The target was a putative site-specific DNA endonuclease.

Target sequence: MNLNAQWIVGFVDGEGCFHIEMNPQPSMKMKCQILCSFVITQHIRDIQLLHAIKDYFGCGVVRRDKENIYCYRVRSFQHLRTIIIPFFEKHELKTKKHVDFLKFRKVILMMEKKLHLEKEGFERIQQIVLAGRKSNSKEFHENSGLDNKVDVSEERK

Starting nanobody (VHH), numbered sequentially along the chain: DVQLQESGGGSVQAGGSLTLSCTASGLGVSRNVMGWYRQAPGKERELIATITANGLPFYKDSVQGRFIITRDNTGDNTKSTVTLQMNRLKPEDTAVYYCNTIHPDSDRETWGQGTRVTVSS

Folding the sequences together gives this model.
């Protein structure tokens, strides 16, 4: 399967995730580990598409997420910085996903400069992550009463 | 399980050229992203170039246009040779140069031993 940049952009606009986790880690100076990843999730019937995306980028893995759900995942900071970031800088996303990408890019570039290892820089990253969460988590918590009604329907965008 | 060995370091005059080589061996290594880092005296180790399994390069701005990364993979997917051609060298390029690869699903890194490059004024 041969993919091109425009197809990838369109697909990631719908199905891609630029993820930033902040996990407690007592052994670290800031007591928190920042983990960045780029993830695409598909049902197993479309697993060949995940492999094609992996071959297109030349990095990452295809792994089982749960029963019939697989993901393509890039977790290496080097691979995110040198492959994923430059691709979407050159081939711009069209939806709200572009805003997610810009936040992701900002955090990656700050971490490249090691700003996350100092209190001021770490707090700036927290603000970026929390600002996104406040906007969505308030709505999401109100709608998370039932998994198949995750309702998403109100102001889900 | 992956083994990396650099070679090609040495001394040159400013404006000169050097070619570094990294031989990578191990199961599936031809599918790994390969990278070059350098560490100047008293400085942090910095990434300067990478190359994907498909040959797509990335360069740090400070070496863009002067350094060229290429790779040659064997057909059995167990060996890869990564070359860094360094042109128009400056004294600022003086450093120990390291080849690395990063496991695709983790932050585990494998590093070579390093090769020293000295650029004289």
């Amino acid at each position: 399967m041969n993919l091109n940049a425009q197809w990838i952009v369109g697909f990631v606009d719908g199905e891609g995730c630029f993820h930033i986790e902040m996990n407690p880690q007592p052994s670290m100076k800031m007591k928190c580990q920042i983990l960045c990843s780029f993830v695409i999730t598909q049902h197993i019937r479309d697993i060949q598409l995940l492999h094609a995306i992996k071959d297109y980028f030349g990095c990452g893995v295809v792994r089982r997420d749960k029963e019939n759900i697989y993901c393509y995942r890039v977790r290496s900071f080097q691979h995110l910085r040198t492959i994923i970031i430059p691709f979407f800088e050159k081939h711009e996303l069209k939806t709200k996903k572009h805003v997610d990408f810009l936040k992701f890019r900002k955090v990656i570039l700050m971490m490249e400069k090691k700003l996350h290892l100092e209190k001021e820089g770490f707090e700036r990253i927290q603000q970026i992550v929390l600002a996104g969460r406040k906007s969505n988590s308030k709505e999401f918590h109100e709608n998370s009463g039932l998994d198949n009604k995750v309702d998403v329907s109100e102001e889900r965008k | 399980d992956v083994q990396l060995q650099e070679s090609g370091g040495g001394s040159v005059q400013a404006g000169g050229s050097l070619t570094l080589s990294c031989t990578a061996s191990g199961l599936g290594v031809s599918r790994n992203v390969m990278g070059w880092y350098r560490q100047a005296p008293g400085k942090e180790r910095e990434l300067i170039a990478t190359i994907t399994a498909n040959g797509l390069p990335f360069y740090k701005d400070s070496v863009q246009g002067r350094f060229i990364i290429t790779r040659d993979n064997t057909g059995d997917n167990t060996k890869s040779t990564v070359t860094l051609q360094m042109n128009r060298l400056k004294p600022e390029d003086t450093a120990v140069y390291y080849c690395n690869t990063i496991h695709p699903d983790s932050d585990r890194e494998t590093w070579g031993q390093g090769t020293r490059v000295t650029v004289s004024s």

All structures and binding outcomes described here were computed predictions, not experimental measurements.

## Design 1: P104A, E109Q

Both mutations lay in the binder's CDR3, where P104 had rested against target V61 and E109 had made no lasting contact. The design ranked worse than the start, which remained the incumbent. A104 only grazed target G60 and V61, Q109 stayed free, and binder F58 lost target R81. Losing proline's packing or rigidity may have contributed.

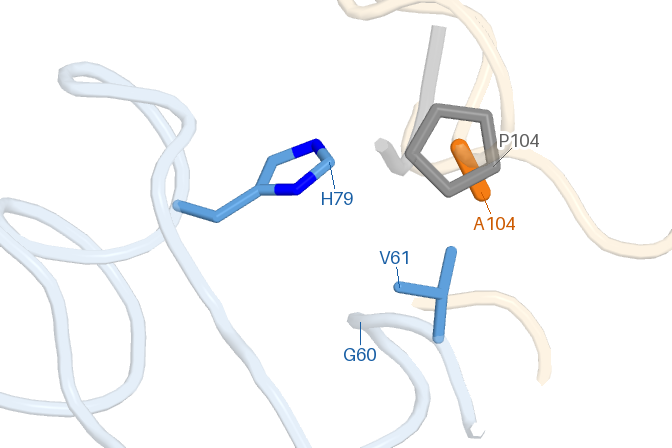
P104A near target G60, V61 and H79, with the old side chain gray, the new one orange and target residues blue. Throughout, dashed lines are the polar contacts of just the one model drawn; the text goes by what most predictions agree on, which may be fewer bonds.

## Design 2: V33L, D105P

In CDR1, V33 had packed against target H79 and I83. In CDR3, D105 had touched target V61, formed salt bridges with R63 and R73, and made a backbone hydrogen bond to R75. The calculation strongly disfavored the pair. No reliable pose emerged, so the cause was uncertain, although proline lacks both aspartate's charge and a backbone NH.

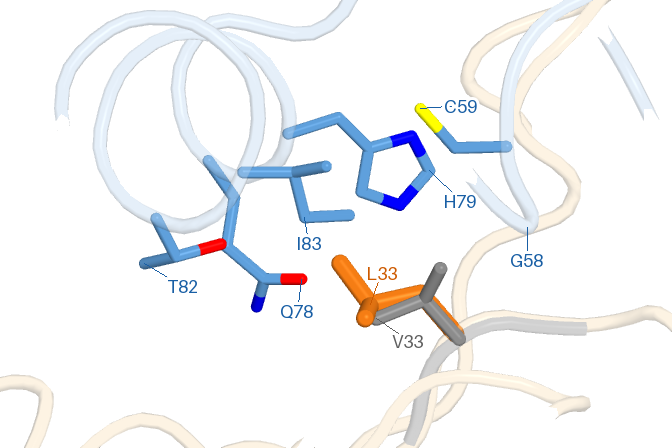
V33L overlaid on the incumbent's pose, near target C59, H79 and I83.

## Design 3: G28S, L56I, R108E

One residue changed in each CDR, and none of the three had touched the target consistently. This combination was predicted to stabilize the complex and became the incumbent. I56 brushed target Y56, while S28 and E108 stayed out of contact. Binder A53 newly packed against target loop residue G58 and formed a hydrogen bond with it, backbone to backbone, suggesting a better-seated CDR2.

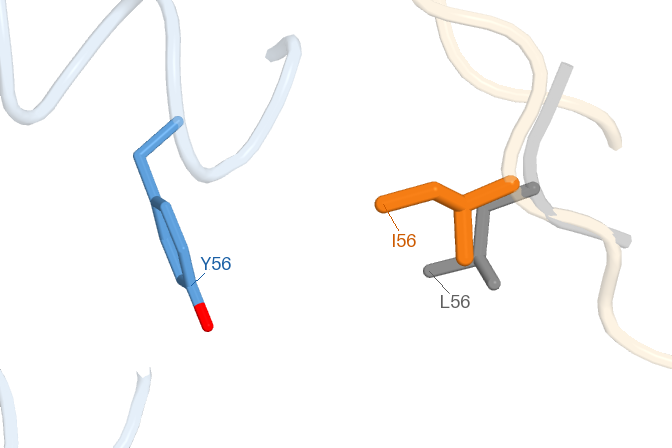
L56I beside target Y56.

## Design 4: N54G, I102V, E108S

N54 in CDR2 had hydrogen-bonded to the backbone of target D55 and Y56. In CDR3, I102 had leaned on target Q78, and E108 had no regular partner. The mutations were expected to hurt and were dropped. V102 still reached Q78, but G54 made no stable contact, binder A53 lost target G58, and binder V33 lost target C59. Removing the asparagine amide plausibly loosened CDR2.

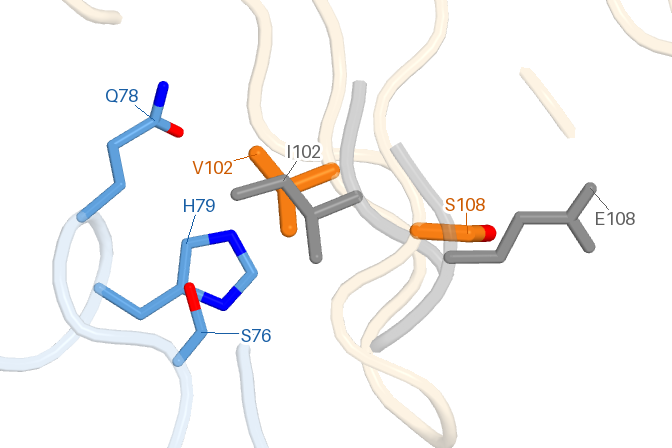
I102V and E108S, with target S76, Q78 and H79.

## Design 5: S28I, V33G, I102V

Binder S28 had lain outside the interface, V33 had sat against target C59, H79 and I83, and I102 had met target Q78. The design ranked far worse than the incumbent. It could not be placed with confidence. Glycine at position 33 may have removed useful nonpolar packing and left CDR1 too flexible.

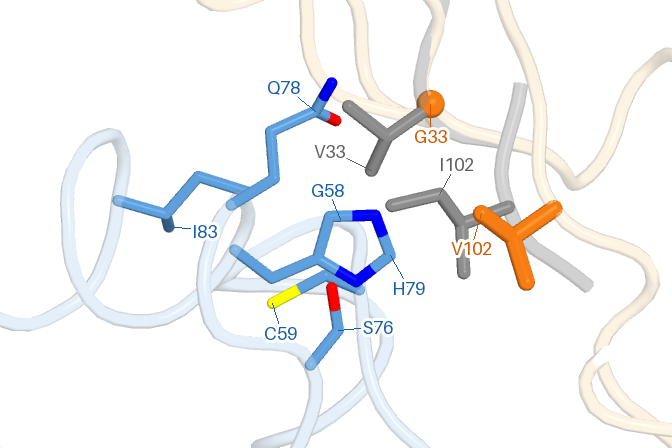
V33G and I102V overlaid on the incumbent's pose, near target C59, Q78, H79 and I83.

## Design 6: V33P, F58W

Binder V33 had contacted target C59, H79 and I83, while F58 in CDR2 had covered the target's helical residues R81, T82 and P86. The calculation favored this pair, and both mutations were carried forward. P33 kept valine's partners, W58 packed only against T82, and framework L47 gained target Q78. Proline may have stiffened CDR1 without sacrificing packing, but the contacts did not clearly explain the gain.

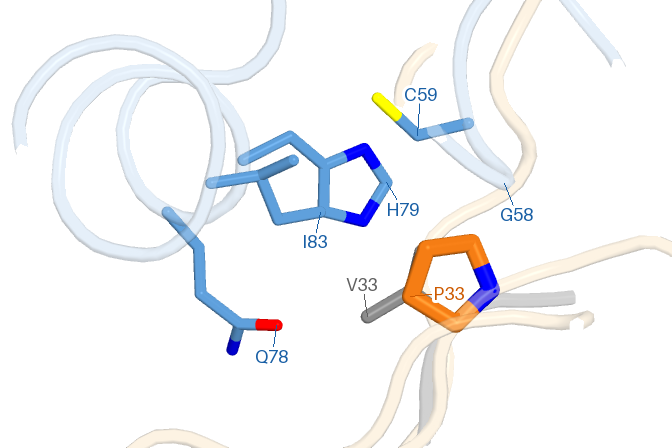
V33P among target G58, C59, Q78, H79 and I83.

## Design 7: P33Y, A53N, N100Y

Binder P33 had nestled against target C59, H79 and I83. A53 had held target G58 through packing and a backbone hydrogen bond, and N100 in CDR3 had lightly touched target Q78. Together the mutations were predicted to destabilize the complex severely. No dependable pose was found. All three side chains grew, so crowding was a possible cause.

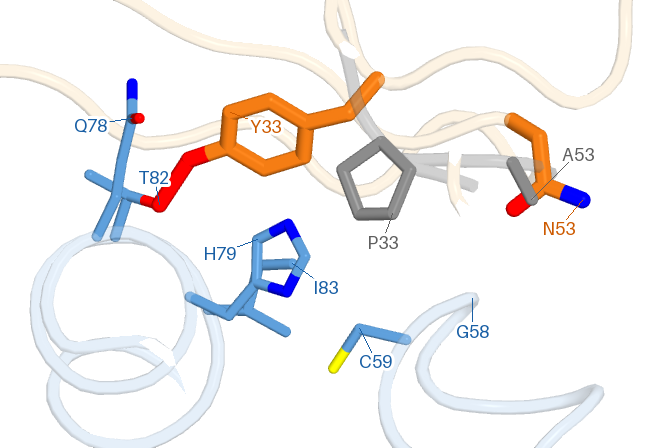
P33Y and A53N, with target G58, C59, H79 and I83.

## Design 8: W58F, I102R

Binder W58 had rested on target T82, and binder I102 on target Q78. Replacing both was expected to hurt greatly, so the incumbent stood. The binder's position was too uncertain to assign contacts, leaving it open whether the smaller ring, the added charge or their combination was responsible.

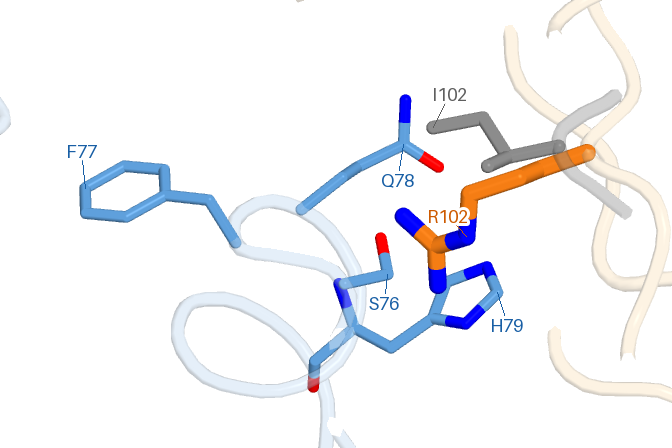
I102R overlaid on the incumbent's pose, near target S76, F77, Q78 and H79.

## Design 9: P57T, W58F

Of these CDR2 neighbors, P57 had made no persistent contact and W58 had touched target T82. The pair ranked far worse. T57 stayed free, and F58 spread across target R81, T82 and P86, but binder A53 lost its hydrogen bond and packing with target G58. The ring's wider contacts apparently could not offset a disturbance elsewhere in the loop.

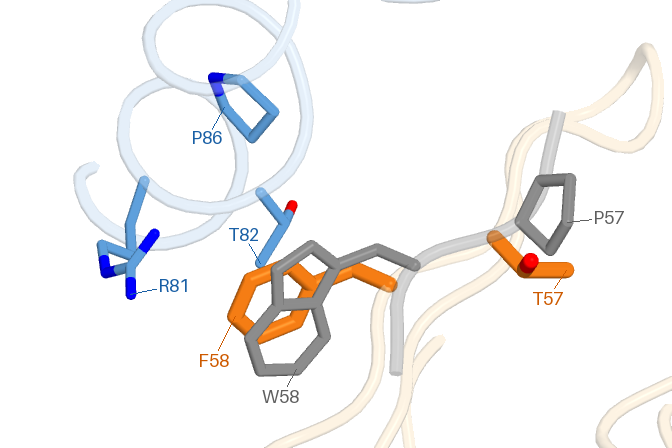
W58F and P57T, with target R81, T82 and P86.

## Design 10: N54M, N100Y

Binder N54 had hydrogen-bonded to the main chain of target D55 and Y56, whereas N100 had only skimmed target Q78. The design was heavily disfavored by the calculation and gave no trustworthy pose. Methionine cannot reproduce an amide's hydrogen bonds, and tyrosine may have been too bulky at position 100, as was also possible in design 7.

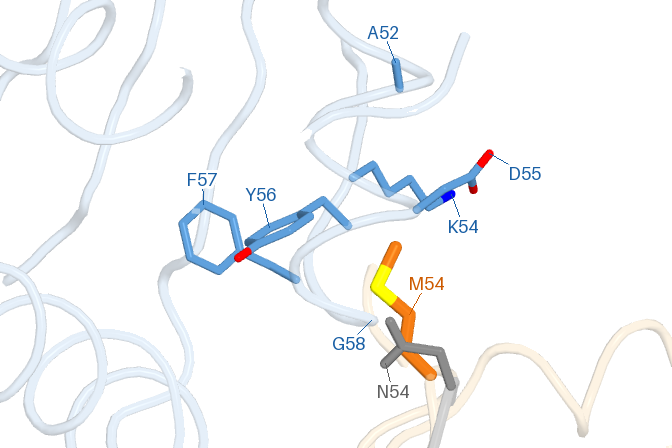
N54M overlaid on the incumbent's pose, near target K54, D55, Y56 and F57.

## Design 11: T50Q, A53Q

In CDR2, T50 had packed against target Q78 and T82, and A53 had engaged target G58. A large destabilization of the complex was predicted. Yet Q50 hydrogen-bonded to Q78 and T82, Q53 kept alanine's interactions with G58, and framework Y37 gained packing against Q78. Binder P33 did lose target I83, but the contacts explained the size of the drop poorly. Burying long polar side chains may have cost more than their hydrogen bonds returned.

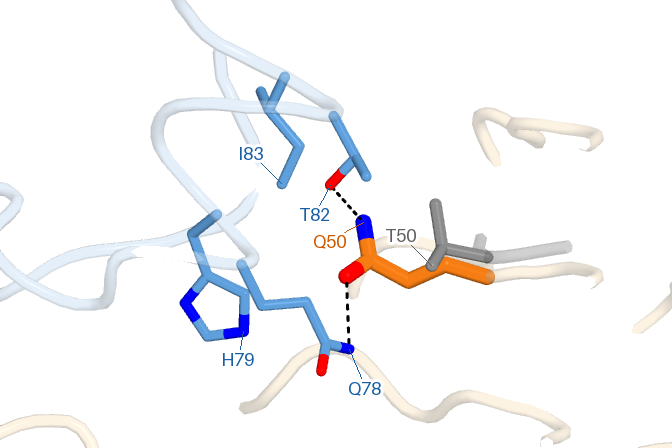
T50Q beside target Q78, H79, T82 and I83.

## Design 12: P57T, I102R

Binder P57 had lacked a steady partner, and I102 had lain against target Q78. This design ranked better and became the incumbent. In a shifted pose, R102 packed against target H79 and hydrogen-bonded to it and to the target G58 backbone, while T57 grazed target T82 and P86. Binder R31 gained a salt bridge with target D55, and binder N54 gained packing against target Y56. Binder P33 moved from target C59, H79 and I83 to G58.

Arginine's length and hydrogen-bond donors probably let it bridge the target's loop and helix. Each mutation had fared much worse when paired with W58F, suggesting that they needed each other, the tryptophan, or both.

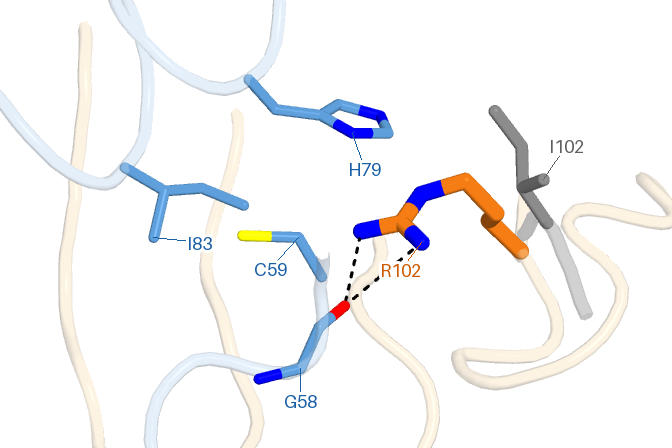
I102R near target G58, C59, H79 and I83, with the previous binder overlaid on the new pose.

## Design 13: R102S, P104T

In CDR3, R102 had linked target G58 and H79, and P104 had pressed against G58. The calculation strongly disfavored their replacement. As the pose shifted, S102 kept hydrogen bonding and packing with H79 but did not reach G58, and T104 only brushed target G60, V61 and H79. The salt bridge from binder R31 to target D55 disappeared. New contacts, including a hydrogen bond from framework Y37 to target Q78, apparently did not compensate for the lost hold around G58.

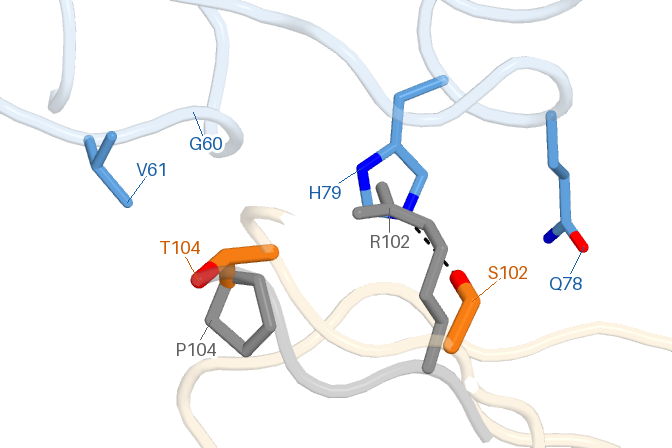
R102S and P104T near target G60, V61, Q78 and H79, with the incumbent overlaid on the new pose.

## Design 14: I56L, W58F, R102I

In the incumbent's pose, binder I56 had occupied a hydrophobic patch formed by target F57, I83 and F87. W58 had covered target R81, T82 and P86, and R102 had bridged target G58 and H79. These mutations were expected to hurt substantially. The pose changed, with F58 keeping tryptophan's partners, L56 leaving the patch and I102 returning to target Q78. Binder L47 and P104 also lost packing. The vacated patch and missing arginine hydrogen bonds were both plausible causes.

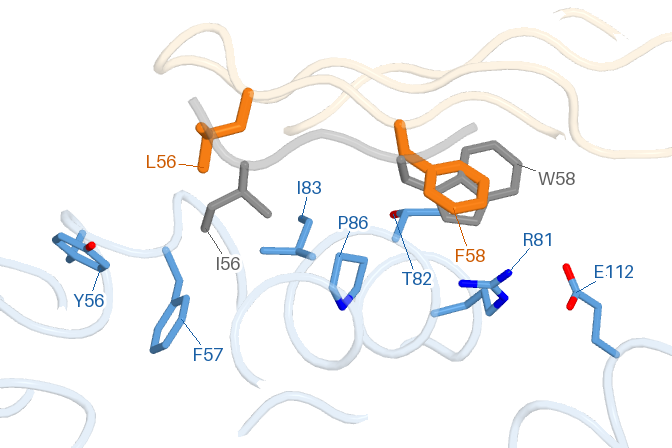
W58F and I56L, with target F57, R81, T82, I83 and P86.

## Design 15: N54G, W58F

Binder N54 had packed against target Y56 and hydrogen-bonded to its backbone, while W58 had lain across target R81, T82 and P86. Compared with the incumbent, the design ranked far worse. In an altered pose, G54 had no lasting contact, F58 lost P86, and binder R102 lost its bond to target G58. As in design 4, removing the asparagine may have released an anchor that positioned other contacts.

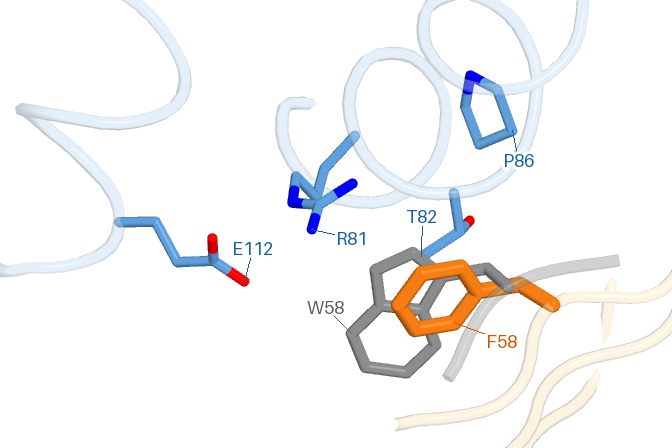
W58F near target R81, T82, P86 and E112.

## Design 16: I56T, D105G

Binder I56 had contacted target F57, I83 and F87. D105 had formed a salt bridge with target K54, while lying near the like-charged target D55. The pair was predicted to destabilize the complex greatly and was not kept. The binder shifted, T56 made no steady contact, and G105 only grazed target V61 and R63. Binder W58 lost target P86, and binder R102 lost its bond to target G58. Losing hydrophobic packing and a salt bridge probably outweighed any relief of repulsion.

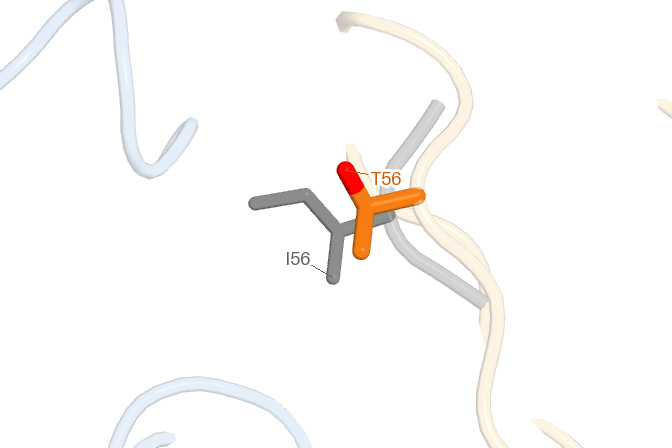
I56T, with the incumbent overlaid on the new pose and no target residue close enough to draw.

## What the predictions favored

Design 12 was the best overall and ranked far better than the start. It carried G28S, V33P, L56I, P57T, F58W, I102R and R108E, and its interface was predicted with confidence.

Final sequence: DVQLQESGGGSVQAGGSLTLSCTASGLSVSRNPMGWYRQAPGKERELIATITANGITWYKDSVQGRFIITRDNTGDNTKSTVTLQMNRLKPEDTAVYYCNTRHPDSDEETWGQGTRVTVSS

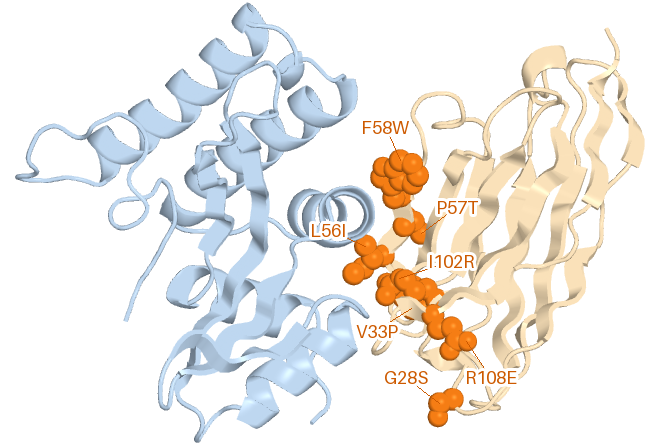
The final complex, with the target pale blue, the binder pale orange and side chains differing from the start as orange spheres.

Because mutations always came in groups, preferences at single positions remained inferences. Against the target's helical surface, the predictions favored a CDR2 combining nonpolar packing with a polar anchor. Binder I56 supplied a branched hydrophobic side chain for target F57, I83 and F87, and binder T52 also met I83. Binder W58 laid a large aromatic ring over target R81, T82 and P86, and the amide of binder N54 bonded to the target Y56 backbone.

Around target G58, they favored compact prolines at binder positions 33 and 104, together with a long hydrogen-bond donor, R102, that also reached target H79. Binder R31 and D105 supplied charges complementary to target D55 and K54, respectively, and framework L47 packed against target Q78.

The disfavored combinations included those that put glycine, leucine or tyrosine at binder position 33, replaced N54, I56, P104 or D105, reverted W58 to phenylalanine, or enlarged positions 50, 53 or 100. Preserving contact with both the target's helices and its G58 loop appeared to matter more than simply adding hydrogen bonds.